Biochemist: A phenylalanine on one of the target's strands lies at the heart of this site. The target is a DUF1508 domain-containing protein from Micromonosporaceae, and the binder is a nanobody, numbered sequentially rather than by an antibody scheme.

Target: MEQRKHWWNGKWGRAARKDVYLRVSGDQWYVEQRAGGAEGVSHFFEYSSEEDALNTVRMLLAAPGDWRELSVRPPSR

Starting nanobody: EVQLLESGGGEVQPGGSLRLSCAASGFTVSSGPMSWYRQAPGKQREWVSLILFKEGPFYAESVKGRFTISRDNAKNTLYLQMSSLRAEDTAVYYCVRHRSPHVSTDPNTLDYWGQGTLVTVKP

Here is the predicted structure of the unmutated complex.
Amino acid sequence: MEQRKHWWNGKWGRAARKDVYLRVSGDQWYVEQRAGGAEGVSHFFEYSSEEDALNTVRMLLAAPGDWRELSVRPPSR
Amino acid sequence: EVQLLESGGGEVQPGGSLRLSCAASGFTVSSGPMSWYRQAPGKQREWVSLILFKEGPFYAESVKGRFTISRDNAKNTLYLQMSSLRAEDTAVYYCVRHRSPHVSTDPNTLDYWGQGTLVTVKP
Repeated sequence: MEQRKHWWNGKWGRAARKDVYLRVSGDQWYVEQRAGGAEGVSHFFEYSSEEDALNTVRMLLAAPGDWRELSVRPPSR
Repeated sequence: EVQLLESGGGEVQPGGSLRLSCAASGFTVSSGPMSWYRQAPGKQREWVSLILFKEGPFYAESVKGRFTISRDNAKNTLYLQMSSLRAEDTAVYYCVRHRSPHVSTDPNTLDYWGQGTLVTVKP
């Protein structure tokens, strides 16, 4: 499984922090939205195309926050 | 009728290993997403690991690198291989069949749950 992109809403703490991950393995694409950092609650989405996965990413990034792309694989949080 | 029956729990020393099994009936283990959850005494249920419809796997940060989720389609069984066990891994472990292809790790979702199997890591 390869992580391709990671976004963070610019907020801190378990109540406000959100992260979005885009990953790929073989022909399958995965989106994870994580609320509350490393020990938070996640929502997982599985798609057969990058386009469908990116559509979901765009919808998630429409939520409030100062969303920014992080350029490295994120450390465990 | 969907049924999930966990087994393989027991007592183990710190650093030890166990394999949990979840025998499924009423559905095939490859037909949709499945998870392991755990509940330590006095705590809320917490998500441990997920295997999705096509692939996965995904792990909670606290178990990543120590636990491995897998399916055996021939035996219609979900597994959790646990290694490098610690006192904080002591819990009742539950097998879960998710109703939706889009999975929330929130333990309050309306999914199908097994009865649980107790894992005790001695202090």

What surrounds that phenylalanine?

Structural biologist: That is target Phe44, and the binder's Trp47, Leu50, Phe58 and Thr105 rest against it. CDR3 pairs with its strand, backbone to backbone, while CDR2 covers target Tyr30. All structures and outcomes here are computed predictions, not measurements.

Biochemist: I need a mutant at least as good as the start. Does L52F clear that bar?

Structural biologist: Yes, it is predicted to surpass it, and is carried forward. In CDR2, Leu52 touches target Tyr30 and Glu46. Phenylalanine also reaches Phe44, probably filling out an aromatic cluster. Binder Glu55 gains contact with target Ser25 and Tyr30, and binder Pro101 gains a backbone hydrogen bond to Glu46.

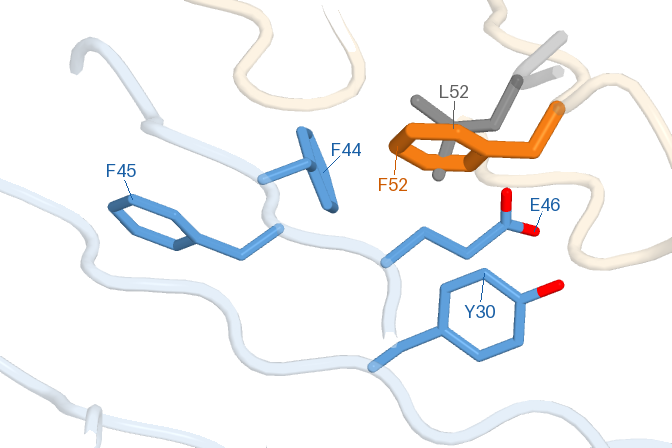
L52F is shown with the old side chain gray, the new one orange, and target Tyr30, Phe44, Phe45 and Glu46 blue. The close-ups each come from a single predicted structure, whose polar contacts are dashed; the text counts only contacts that most of the models share.

Biochemist: Tell me whether F52R affects binding.

Structural biologist: It seems to: predicted binding weakens sharply. Phe52 lies against target Tyr30, Phe44 and Glu46, whereas the arginine mutant cannot be placed reliably. Burying a charge among those rings is probably costly, even with a glutamate nearby.

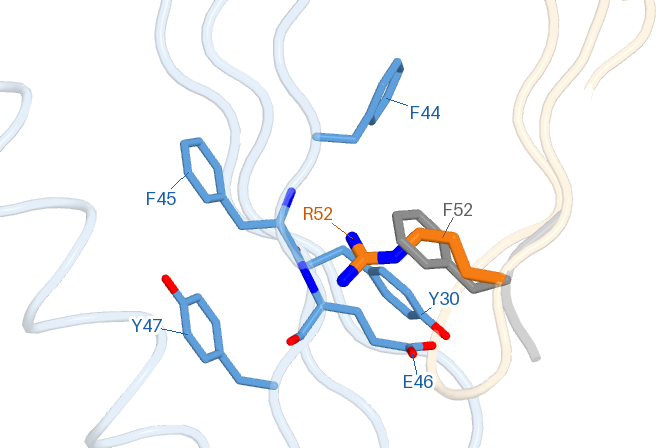
F52R is overlaid on the earlier pose, beside target Tyr30, Phe44 and Glu46.

Biochemist: Up, down or flat: what does F58Q do?

Structural biologist: Far down, in the prediction. Phe58 in CDR2 spans target Met1, Arg23, Tyr30 and Phe44. Glutamine leaves no trustworthy arrangement, suggesting that a polar amide cannot replace that broad nonpolar face.

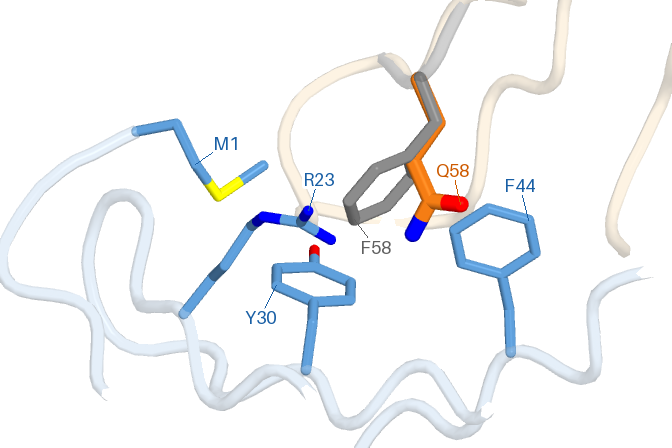
F58Q is overlaid on the earlier pose, beside target Met1, Arg23, Tyr30 and Phe44.

Biochemist: Does F58I at least match the best design so far?

Structural biologist: No, its predicted binding falls short. Isoleucine retains target Met1 and Phe44 but misses Arg23 and Tyr30. Binder Glu55 loses its packing on Ser25 and Tyr30, and framework Glu61 loses its salt bridge to target Arg34. Hydrophobicity alone seems insufficient without the ring's reach.

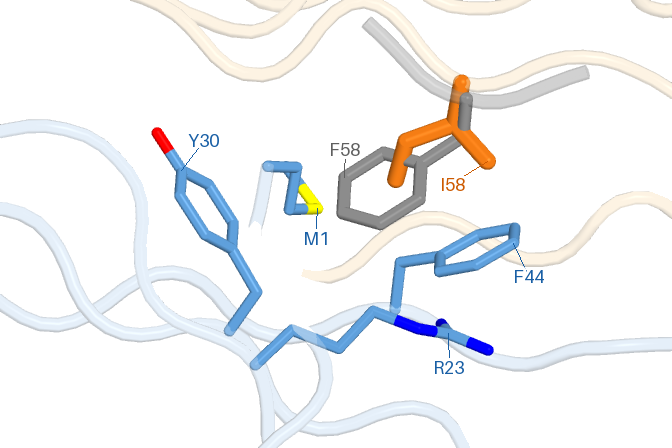
F58I appears with target Met1, Arg23, Tyr30 and Phe44.

Biochemist: Does combining F58L with T105I change binding?

Structural biologist: Apparently: modelled binding is much weaker, with no dependable pose. Leucine removes the ring at 58. In CDR3, isoleucine removes the Thr105 hydroxyl that bonds to the backbone of target Ser42. Either loss could matter, and this mutant cannot separate them.

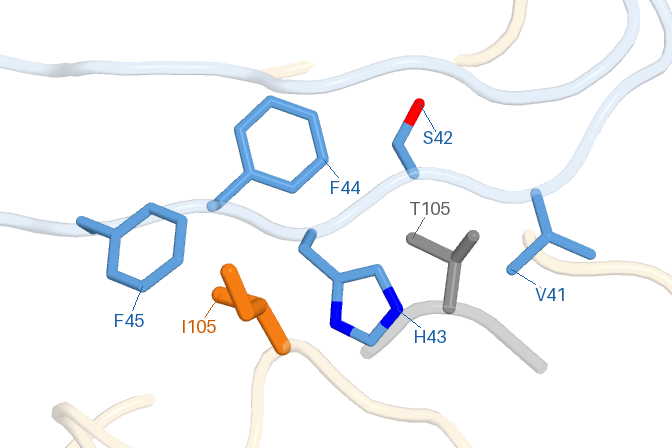
T105I is overlaid on the earlier pose, along target Val41 through Phe45.

Biochemist: Which way does E55G move binding?

Structural biologist: Up, by prediction, making this the best design so far. Glu55 in CDR2 hydrogen-bonds to target Ser25 and touches Gln28 and Tyr30. Glycine only grazes Tyr30 and Glu46, and binder Pro101 loses its backbone bond. The contacts don't explain the gain, though glycine may let the loop turn more comfortably.

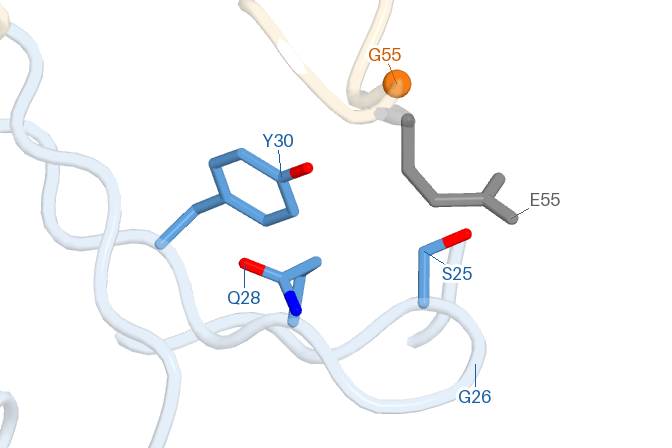
E55G appears with target Ser25, Gly26, Gln28 and Tyr30.

Biochemist: Does S104N meet that new standard?

Structural biologist: Yes, it is predicted to roughly match it, so serine stays. Ser104 in CDR3 skims target Val41, Ser42 and His43. Asparagine settles against His43 without evident benefit.

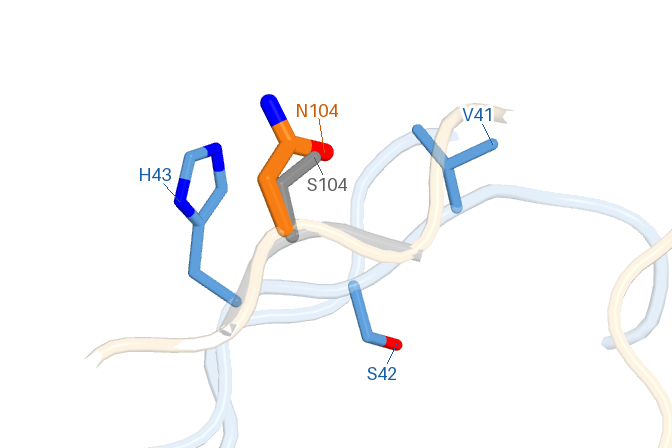
S104N appears with target Val41, Ser42 and His43.

Biochemist: Tell me whether G56I with D106M makes a difference.

Structural biologist: It seems to: computed binding weakens. In CDR2, Gly56's backbone hydrogen bond to target Tyr30 gives way to isoleucine packing against Met1, Ser25 and Tyr30. In CDR3, methionine touches target Val41 just as Asp106 does, and Ser104 gains contact with target His43. The added packing doesn't pay, but either substitution could be responsible.

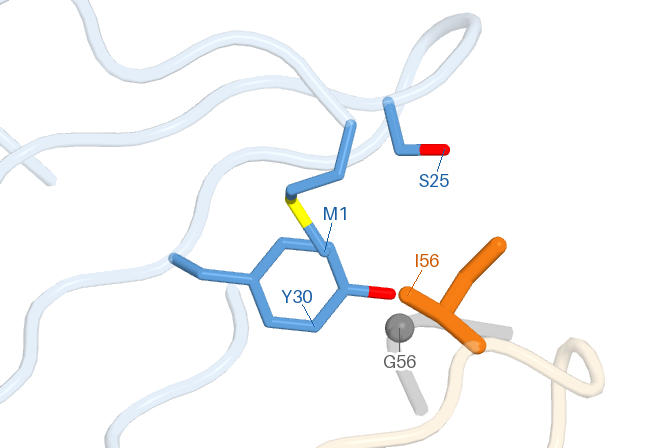
G56I appears with target Met1, Ser25 and Tyr30.

Biochemist: Up, down or flat for G55K?

Structural biologist: Steeply down, as modelled. Lysine, like glycine, hardly meets target Tyr30 and Glu46, so the contacts offer no explanation. Since glycine beats both glutamate and lysine, backbone freedom or the absence of a long charged side chain may be what counts.

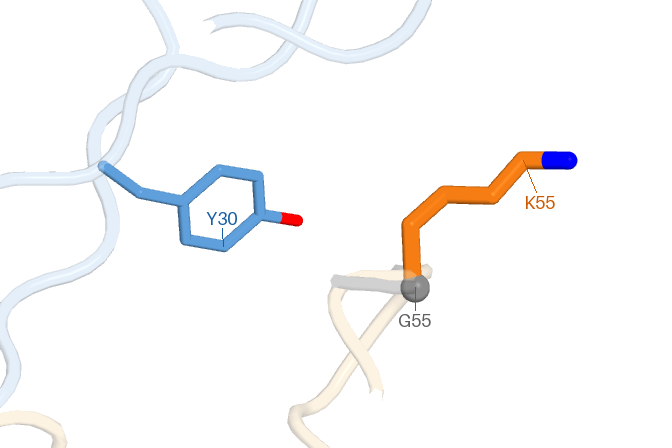
G55K appears beside target Tyr30.

Biochemist: Can F52S with V103F equal the best design so far?

Structural biologist: No, it is predicted to fall far short. Serine hydrogen-bonds to target Glu46 but gives up Phe52's packing on Tyr30, Phe44, Phe45 and Glu46. In CDR3, Phe103 keeps valine's backbone bond to Phe44 and adds packing along that strand.

Other contacts shift too: binder Phe58, His102 and Thr105 lose packing on target Arg23, Phe45 and Ser42, respectively, and binder Lys64 nears the similarly charged Arg23. Losing the ring at 52 is a plausible cause, though it isn't isolated.

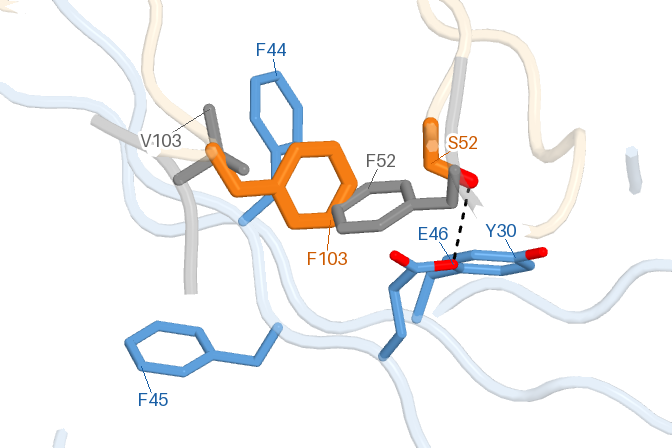
F52S and V103F appear with target Tyr30, Phe44, Phe45 and Glu46.

Biochemist: Does K54G affect binding?

Structural biologist: It doesn't appear to in the prediction, and lysine stays. This CDR2 residue trades contact with target Gln28 for a backbone hydrogen bond to Glu46, while binder Ser104 picks up target His43. The lysine side chain looks dispensable.

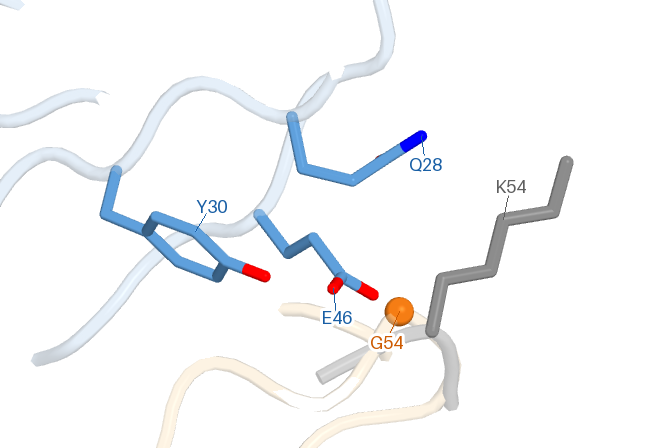
K54G appears with target Gln28, Tyr30 and Glu46.

Biochemist: Which direction for H102T together with V103N?

Structural biologist: Predicted binding goes far down. In CDR3, His102 hydrogen-bonds to target His43 and leans on Phe45, while Val103 pairs with the backbone of Phe44. The mutant's placement is uncertain. Asparagine favors strands less than valine does and might unsettle that pairing, but losing the histidine ring could also contribute.

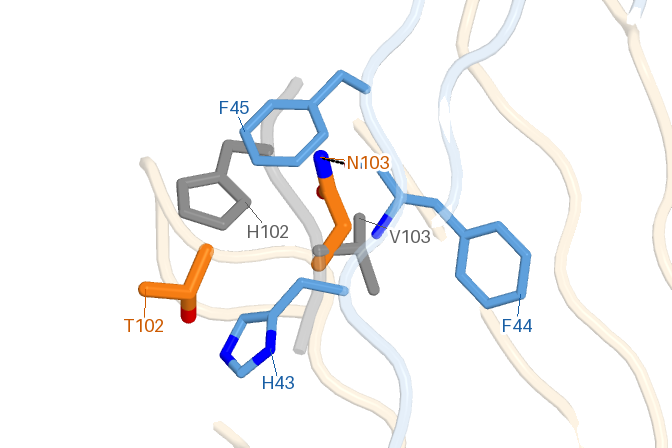
H102T and V103N appear with target His43, Phe44 and Phe45.

Biochemist: Is D106E at least as good as the best design so far?

Structural biologist: No, it is expected to bind more weakly. Aspartate and glutamate carry the same charge and both touch target Val41, so the contacts leave the cost of the longer side chain unexplained.

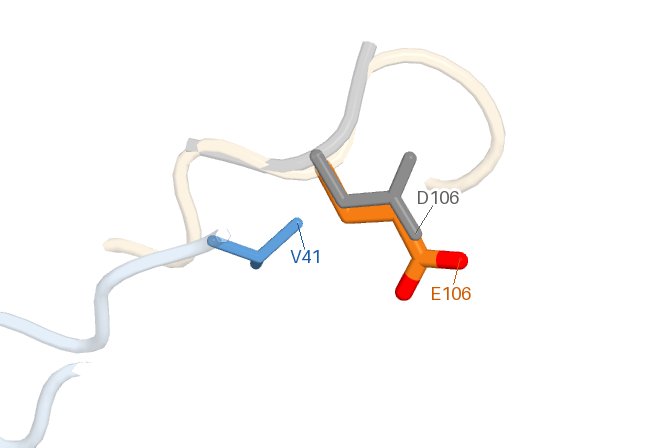
D106E appears beside target Val41.

Biochemist: Tell me whether F58Y has an effect.

Structural biologist: It seems to: modelled binding drops greatly. Tyrosine keeps target Met1, Tyr30 and Phe44, and hydrogen-bonds to Arg23 instead of packing on it. Binder Phe53 gains a backbone bond to target Glu46, but binder Gly56 loses its bond to Tyr30, and Glu61 leaves target Arg34 and Ala38. Accommodating the hydroxyl may shift the nanobody.

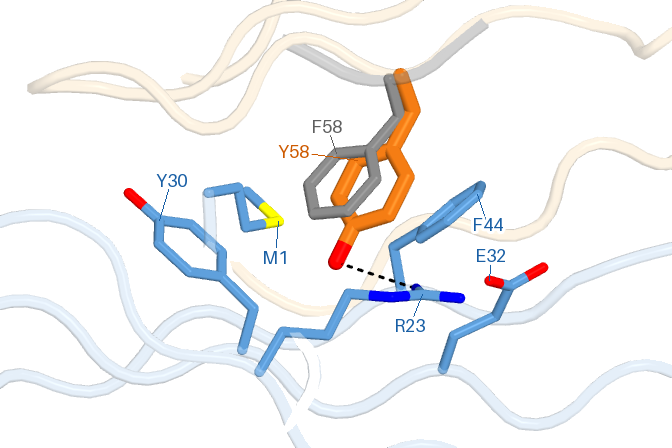
F58Y appears with target Met1, Arg23, Tyr30, Glu32 and Phe44.

Biochemist: Up, down or flat for F53N with P101K?

Structural biologist: Up, in the prediction, and both are carried forward. Position 53 in CDR2 only brushes target Glu46, before and after. In CDR3, Pro101 makes glancing contact with the target strand, whereas lysine forms a salt bridge and a backbone hydrogen bond with Glu46. That suits an acidic strand residue, but neither substitution can take the credit alone.

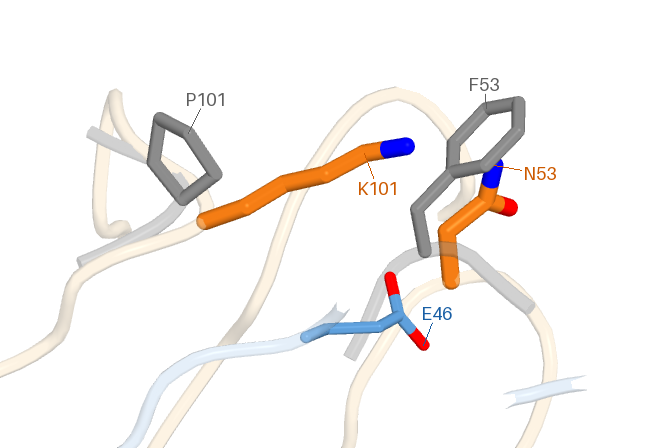
F53N and P101K appear with target Glu46.

Biochemist: Does H102P clear the bar that mutant sets?

Structural biologist: Yes, its predicted binding surpasses it, and proline is kept. His102 rests on target Phe45, while proline fits against both His43 and Phe45 and may stiffen CDR3. Binder Gly56 gains a backbone bond to target Ser25. The improvement comes even though binder Lys101 loses its bonds to Glu46 and Phe58 loses contact with target Arg23.

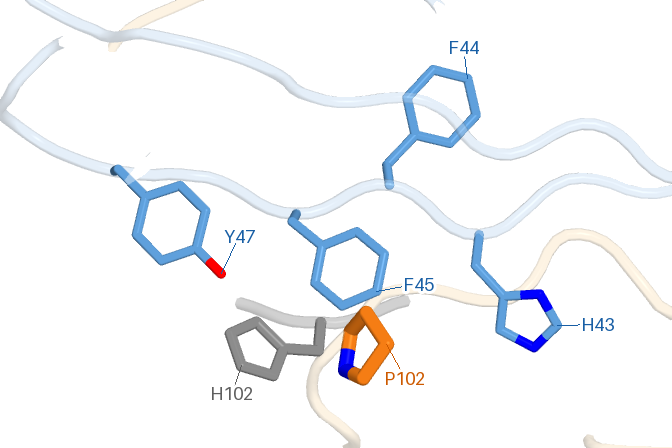
H102P appears with target His43, Phe44, Phe45 and Tyr47.

Biochemist: Which design ranks best overall?

Structural biologist: The one carrying L52F, F53N, E55G, P101K and H102P. It is predicted to bind far better than the start, and its interface is modelled with confidence.

Final nanobody: EVQLLESGGGEVQPGGSLRLSCAASGFTVSSGPMSWYRQAPGKQREWVSLIFNKGGPFYAESVKGRFTISRDNAKNTLYLQMSSLRAEDTAVYYCVRHRSKPVSTDPNTLDYWGQGTLVTVKP

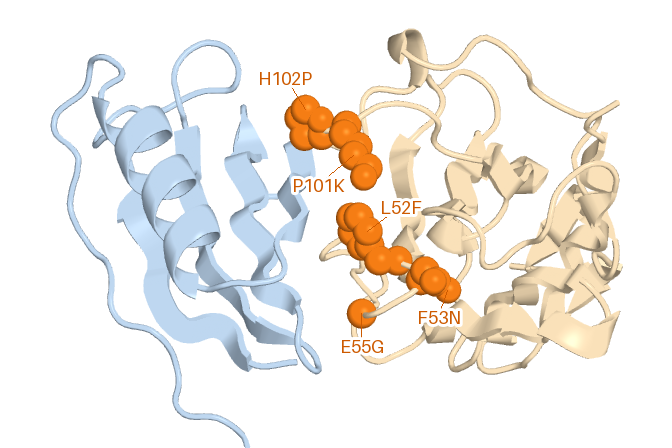
The final complex shows the target in pale blue and the binder in pale orange, with side chains that differ from the start as orange spheres.

Biochemist: So what does this target want from a binder?

Structural biologist: The predictions favor a nonpolar cover over target Tyr30 and Phe44, built from binder Phe52 and Phe58 with support from Trp47 and Leu50. They also favor CDR3 running along the target strand, with Val103 and Thr105 bonding to its backbone and Pro102 against target His43 and Phe45. At the edges, glycine is preferred at binder position 55 and aspartate over glutamate at 106, while Glu61 pairs with target Arg34. Asn53 and Lys101 are favored as a pair, although the lysine's salt bridge doesn't persist. Binder position 54 tolerates glycine, and 104 tolerates asparagine.

The predictions argue against arginine at 52, long charged side chains at 55, and replacing Phe58, even with tyrosine. Gly56, Val103 and Thr105 seem worth keeping, though that evidence comes only from paired substitutions.